Researcher: The surface this binder covers is a mostly helical face of a bacterial DUF234 domain-containing protein, with aromatic and aliphatic side chains lying among charged ones. The binder has 85 residues, forming two helices joined by a loop.

Target: MYKYKSAIEIENFDYVKQIVKRDFSLYSGRFLEKYFCEKLKLKKKYSQIGTYWERANQNEIDILAIDDLEKKIKIAEVKINPKKIDLEILKQKAKKIESKFKAYDIEYLGYSLENM

Starting binder: RKARRAARESRKERREKREMLMEAVKDSEKAMKTLIKLLKEARKKRPGGGGSHPPEIIPELARNMKEFHFAYLMMMELLDEAAEQ

Computed backbone of the complex, before any changes:
């Protein structure tokens, strides 16, 4: 908040736009991920739900939900703007998961404000 | 006379837009604080209860995220309008 006031007073509105966009992006991603994780928990189908991270490739999967009983996995990317979701890139990021869980059916999907 | 009047009206419009922008910033901050509070509650396990959060937190998260997004869109519109002057 305070970082906006002085920039507005000197009419540096492009600077304010950059901060506003950064702050919105930073906080909204966290909230969307939590929202969709809670929706998946309500289905009571999954043994594991969370974020997946691989240090070696710096790969991050926003949502990984595993159903060990039915051998099904959901892998999801979460974005505010649905146009920024690229499922082909998501599949490439998940190559190691595919190899570890060969007996599982894996679904790739995108979650955005439109899916709320 | 006309030039002076136009100059006063322009200054008034810029002041009013700046005030609207400051108010939009305040509204966005309130929405963000509400979202942060809901996230903290969602991460805590409730005393004497379950490890899961109650289903009613999901509509609250959705409502507050949509409010935060609306405040963001309003701020971006106001900033674009201010930059056009």
């Amino acid at each position: 908040m305070y970082k906006y006031k002085s920039a507005i007073e000197i009419e540096n509105f492009d600077y304010v736009k950059q901060i506003v966009k950064r702050d919105f992006s930073l906080y909204s991603g966290r909230f969307l991920e939590k929202y969709f994780c809670e929706k998946l928990k309500l289905k009571k189908k999954y043994s594991q739900i969370g974020t997946y991270w691989e240090r070696a490739n710096q790969n991050e999967i926003d949502i990984l939900a595993i159903d060990d009983l039915e051998k099904k996995i959901k892998i999801a990317e979460v974005k505010i703007n649905p146009k920024k979701i690229d499922l082909e890139i998501l599949k490439q990021k998940a190559k190691k998961i595919e190899s570890k869980f060969k007996a599982y059916d894996i679904e790739y999907l995108g979650y955005s404000l439109e899916n709320m | 006379r006309k030039a002076r009047r136009a100059a006063r009206e322009s200054r008034k419009e810029r002041r009013e837009k700046r005030e609207m922008l400051m108010e939009a910033v305040k509204d966005s901050e309130k929405a963000m604080k509400t979202l942060i509070k809901l996230l903290k509650e969602a991460r805590k396990k409730r005393p004497g209860g379950g490890g899961s959060h109650p289903p009613e937190i999901i509509p609250e998260l959705a409502r507050n995220m949509k409010e935060f997004h609306f405040a963001y869109l309003m701020m971006m519109e106001l900033l674009d309008e201010a930059a056009e002057q």

Modeller: All the structures and binding effects we discuss come from prediction rather than measurement. Each variant is made from the best design so far, the incumbent, and compared with it. Changes are always in the binder.

Researcher: Is the I36E/A42R/M65E variant predicted to bind more strongly?

Modeller: No, it is predicted to bind more weakly, and the starting design stays. Binder I36 and A42 contribute little contact, but M65 nestles among target F24, S28, F31, L113 and M116. The variant cannot be placed reliably. Burying a charge at 65 is a likely cost, though the changes aren't separated.

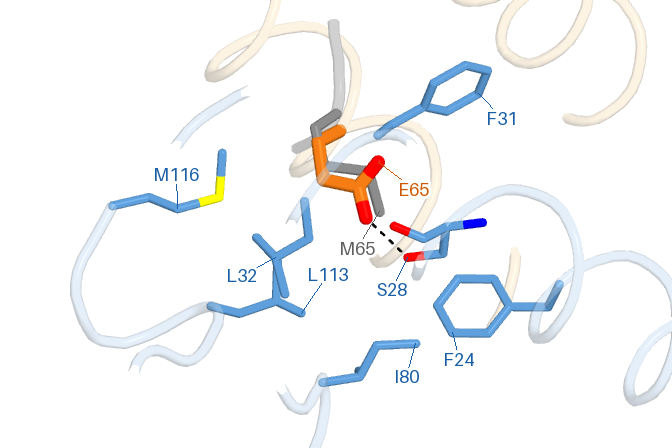
M65E beside target F24, F31, L113 and M116, with the old side chain gray, the new one orange and target residues blue. In every panel, a dashed line is a polar contact in that particular model; the description keeps to bonds found in a majority of the models.

Researcher: Is M32Q harmful or helpful to the complex?

Modeller: Very helpful in the prediction, and it becomes the incumbent. Methionine lies against target Y27, while glutamine reaches both Y27 and F31. Binder I36 and F68 also gain contact with F31, so the benefit may come from both helices settling around that ring.

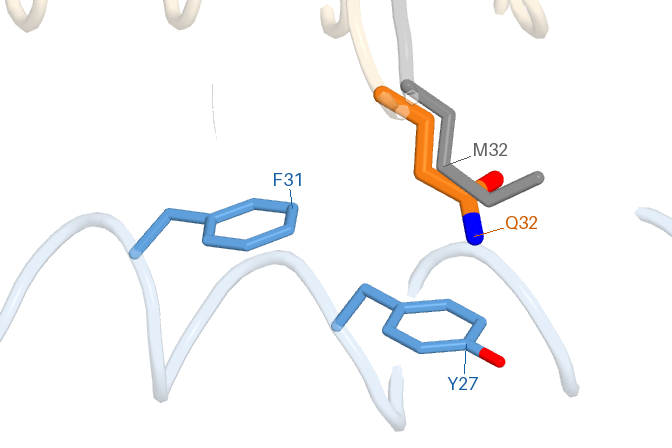
M32Q with target Y27 and F31.

Researcher: Tell me what I36F/K66L/D80P does to affinity.

Modeller: It lowers predicted affinity sharply, leaving no dependable bound arrangement. In the incumbent, I36 touches target F31, K66 grazes target M116, and D80 forms a salt bridge with target K17. Proline removes that charge and may disrupt the second helix, while phenylalanine could crowd F31.

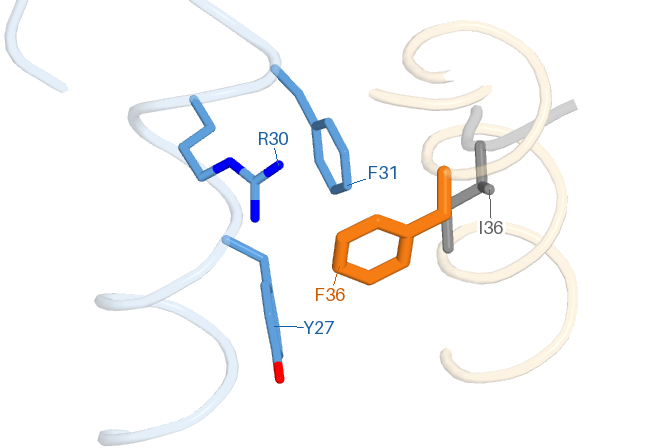
I36F with target Y27, R30 and F31.

Researcher: I'm worried R18K/V25P/Y72W might wreck binding. Should I be?

Modeller: Yes, binding is predicted to worsen greatly. Binder R18 meets target I8 and pairs with E11, V25 rests on target Y4, and Y72 fits against target V20, K21 and F24. The new contacts are uncertain, but proline could distort the first helix and tryptophan may be too bulky.

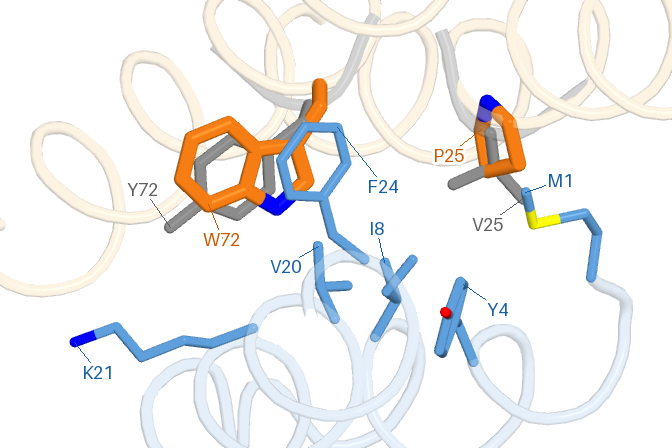
Y72W and V25P with target Y4, V20, K21 and F24.

Researcher: Does M22V/Y72F reduce affinity?

Modeller: Yes, computed affinity falls steeply. Valine at 22 keeps target I8 but no longer reaches K5. Phenylalanine at 72 keeps tyrosine's neighbours, yet binder Q32 and F68 both lose target F31. This pair alone can't tell us which change is responsible.

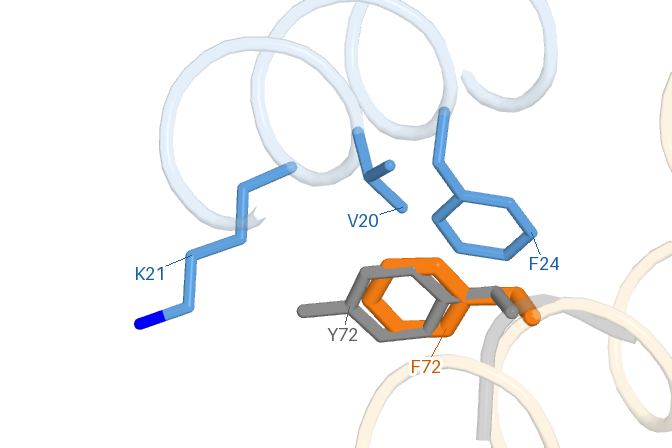
Y72F with target V20, K21 and F24.

Researcher: True or false: with A62S/H69N, the binder no longer binds as well as the incumbent.

Modeller: True, it is expected to bind less well. Serine keeps target Y35 and adds a hydrogen bond to the backbone of target M116, while asparagine retains histidine's partners, target F24 and L113. However, binder Q32 and I36 lose target F31, which may outweigh the new bond.

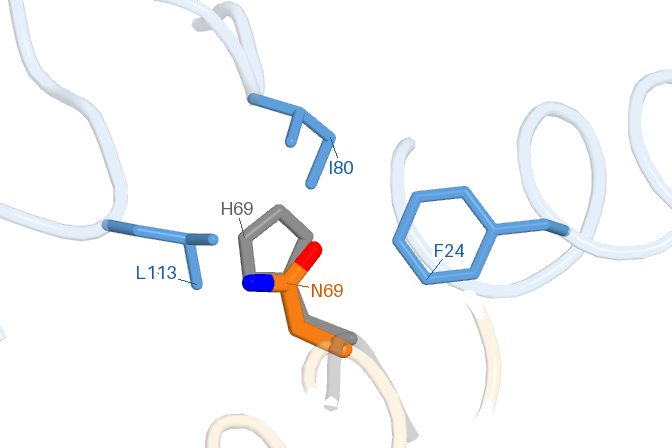
H69N with target F24, I80 and L113.

Researcher: Is the M76S/L79M variant predicted to bind more strongly?

Modeller: No, the prediction is far weaker binding, without a trustworthy placement. Binder M76 spans target K17, V20 and K21, and L79 sits among target F13, V16 and K17. Serine is probably too short to cover its patch, and flexible methionine may fit less snugly than leucine.

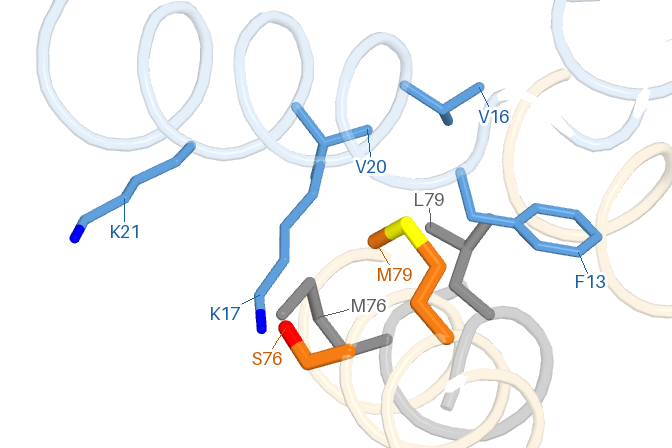
L79M and M76S with target F13, V16, K17, V20 and K21.

Researcher: Is Y72A harmful or helpful?

Modeller: Very harmful to modelled binding, with no clear docking position. Alanine removes the ring that covers target V20, K21 and F24. As the only change, it suggests that this patch needs a substantial side chain.

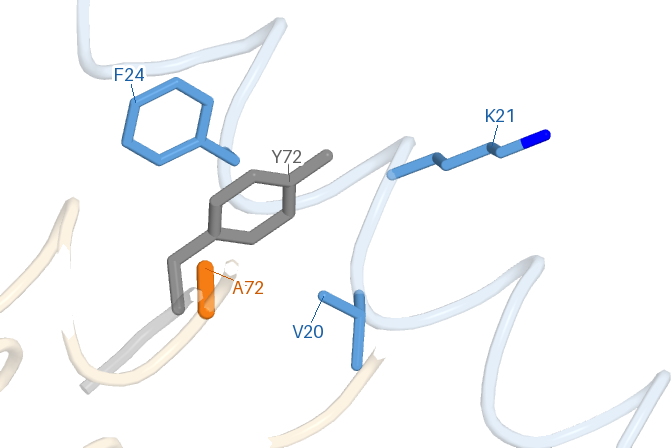
Y72A with target V20, K21 and F24.

Researcher: What does Y72F alone do to affinity?

Modeller: It lowers predicted affinity greatly. The ring still meets target V20, K21 and F24, but binder Q32 and F68 again lose target F31. Removing the hydroxyl is enough to hurt this incumbent, although the local contacts don't explain why.

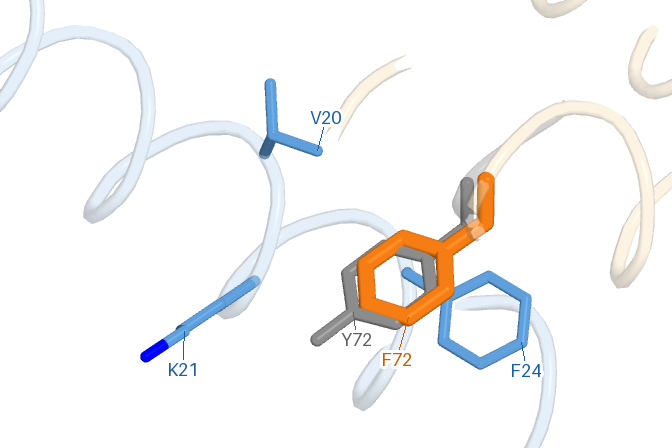
Y72F beside target V20, K21 and F24.

Researcher: Should I worry that K66I/H69A might wreck binding?

Modeller: Yes, binding is predicted to be much worse, and the complex is poorly defined. Binder K66 only brushes target M116, whereas H69 lies against target F24 and L113. Losing the histidine ring seems the likelier cause, but it isn't isolated.

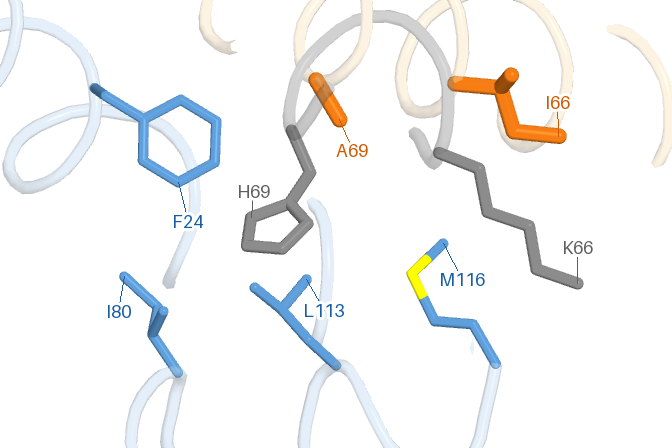
H69A and K66I with target F24, I80, L113 and M116.

Researcher: Does V25A/A83I reduce affinity?

Modeller: No, predicted affinity increases, and both changes join M32Q in the incumbent. Alanine at 25 gives up most of valine's contact with target Y4. Isoleucine at 83 rests against target F13 and D14, which alanine scarcely reaches. Covering more of that aromatic ring plausibly helps, though either change could contribute.

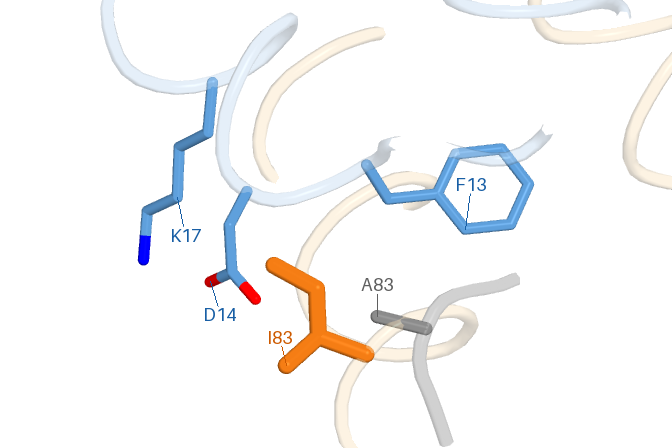
A83I with target F13, D14 and K17.

Researcher: True or false: with L21K/E29V/L35M, binding falls below the incumbent's.

Modeller: True, it is predicted to fall far below. Valine at 29 gains contact with target M1 and Y4, but lysine at 21 loses target I8 and F13, and methionine at 35 loses target F31. Giving up both leucines' hydrophobic contacts probably costs more than valine returns.

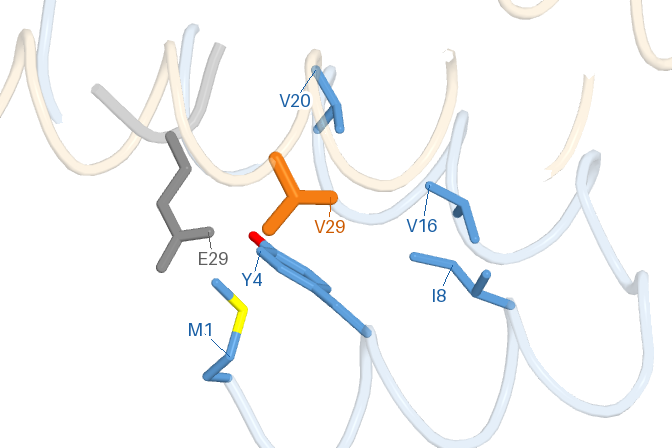
E29V with target M1, Y4 and I8, the old binder laid onto the new pose.

Researcher: Is the G50D/I58V variant predicted to bind more strongly?

Modeller: No, its modelled binding is comparable, so the incumbent stays. Loop position 50 makes no lasting target contact either way. Valine keeps isoleucine's partners, target Y35, E38, K39 and L42, so a slightly smaller branched side chain seems sufficient.

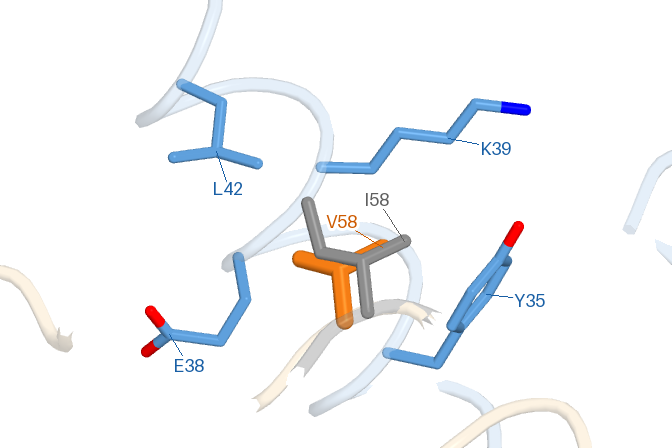
I58V with target Y35, E38, K39 and L42.

Researcher: Is R18L/F68S/Y72M harmful or helpful?

Modeller: Harmful, as computed. Serine gives up the contacts of binder F68 with target F24, Y27, S28 and F31. Leucine at 18 adds target F13, and methionine at 72 trades target K21 for L26 and Y27. The binder shifts, and its L21 leaves target I8 and F13. The two lost rings may help hold it in register.

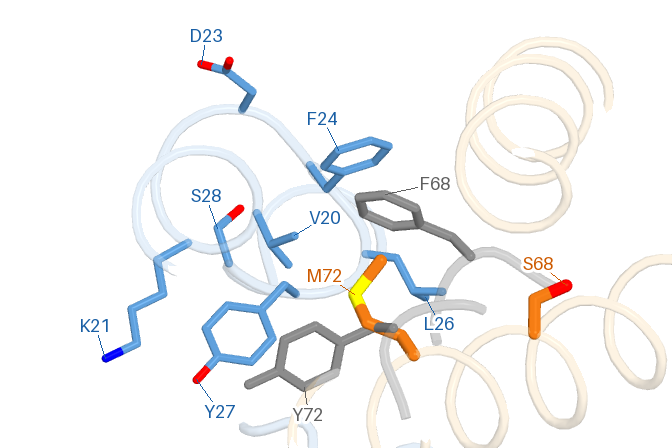
Y72M and F68S with target V20, F24, L26, Y27 and S28.

Researcher: Tell me what M22F/Y72N/L79E does to affinity.

Modeller: It lowers expected affinity severely, and no convincing complex emerges. Binder M22 normally lies along target K5, I8 and E9, where a rigid ring may fit poorly. Asparagine removes the ring beside target F24, and glutamate brings charge to where leucine meets target F13 and V16. Any of these could contribute.

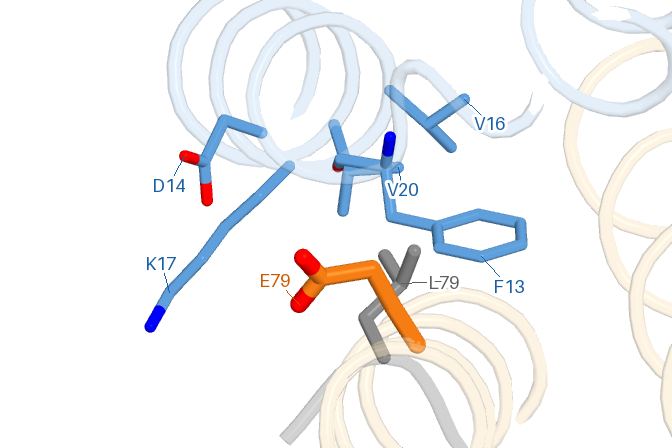
L79E with target F13, D14, V16 and K17.

Researcher: I'm worried P55E/Y72F/A82L might wreck binding. Should I be?

Modeller: No, it is predicted to enhance binding, and all three changes carry forward. Glutamate at 55 reaches target L42, which proline does not, and binder P54 joins it. Leucine at 82 offers target F13 a larger hydrophobic partner than alanine. Binder F72 keeps target V20, K21 and F24. Since Y72F alone hurts the earlier incumbent, its effect may depend on the surrounding sequence, or its companions may compensate.

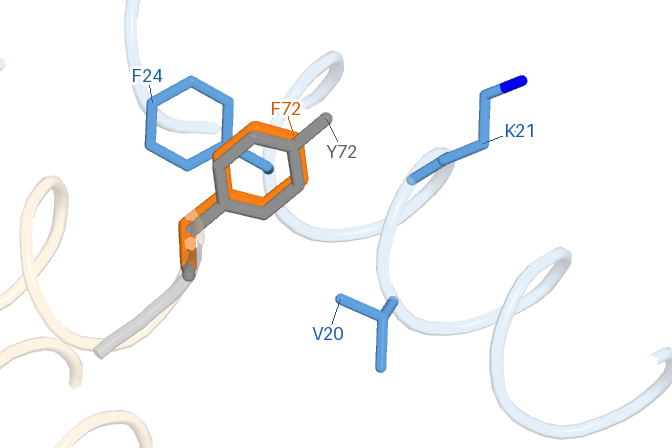
Y72F against target V20, K21 and F24.

Researcher: Does Q32G/I57T reduce affinity?

Modeller: No, computed affinity seems steady, and the incumbent stays. Glycine loses target Y27 and only skims M1 and F31, while threonine loosens the contact with target E38. Binder F68 gains target M1, and I83 gains target K17. Given the earlier benefit of M32Q, the contacts don't readily explain this tolerance. Perhaps removing methionine is part of that benefit.

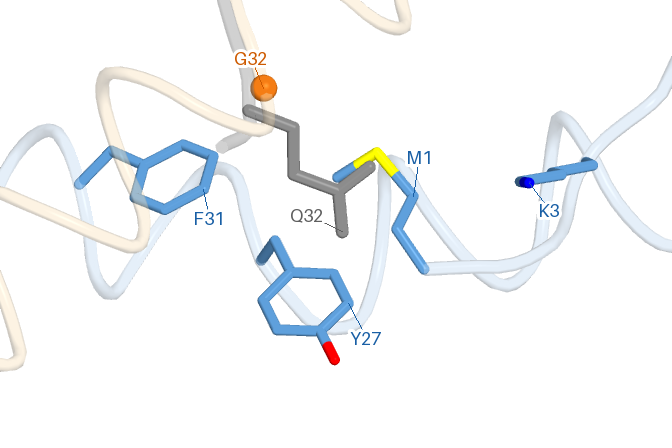
Q32G with target M1, K3, Y27 and F31.

Researcher: True or false: with K66R/M75I/L82K, the binder no longer matches the incumbent.

Modeller: True, it is predicted to bind less well. Arginine at 66 just brushes target M116, and isoleucine at 75 keeps target V20. Lysine at 82 loses target F13, and the salt bridge from binder D80 to target K17 disappears. Those losses near the helix end may account for the decline.

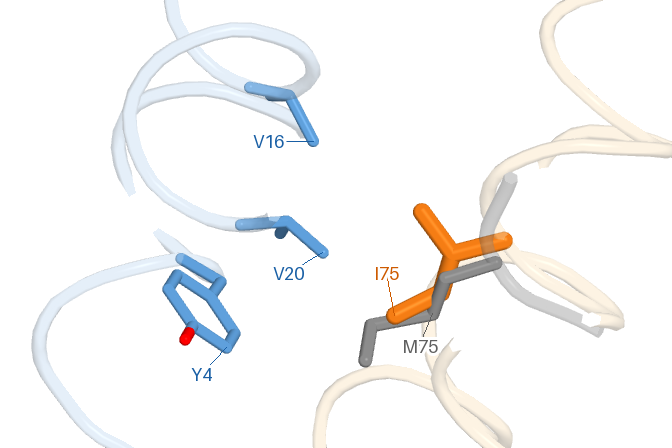
M75I with target Y4, V16 and V20.

Researcher: Which design comes out best overall?

Modeller: The one carrying V25A/M32Q/P55E/Y72F/A82L/A83I. It is predicted to bind far better than the start, with a confidently modelled interface.

Its sequence is: RKARRAARESRKERREKREMLMEAAKDSEKAQKTLIKLLKEARKKRPGGGGSHPEEIIPELARNMKEFHFAFLMMMELLDELIEQ

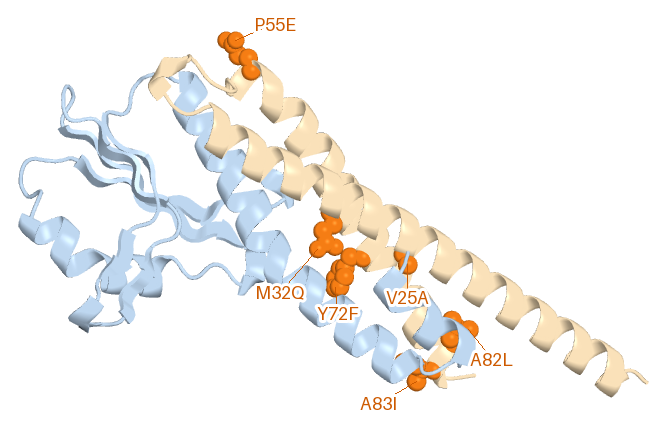
The whole final complex, with the target pale blue, the binder pale orange and side chains that differ from the start as orange spheres.

Researcher: What does this target want from a binder?

Modeller: The predictions favor a long hydrophobic face. At its centre, binder M65, F68, H69 and an aromatic residue at 72 surround target F24, while binder Q32, L35, I36 and L39 gather around target F31. Tyrosine at 72 is much better in the only direct comparison, although the best design carries phenylalanine.

At one end, the predictions favor aliphatic side chains at binder 21, 79, 82 and 83 around target F13, flanked by salt bridges from binder R14 and R18 to target E11 and from binder D80 to target K17. At the other, isoleucine or valine at 58 suits target Y35 and L42.

They argue against charge at 21, 65, 79 or 82, small side chains at 68, 69, 72 or 76, and proline at helical positions 25 or 80. Of those warnings, only the one at 72 rests on an isolated change, so the rest are inferences from combinations.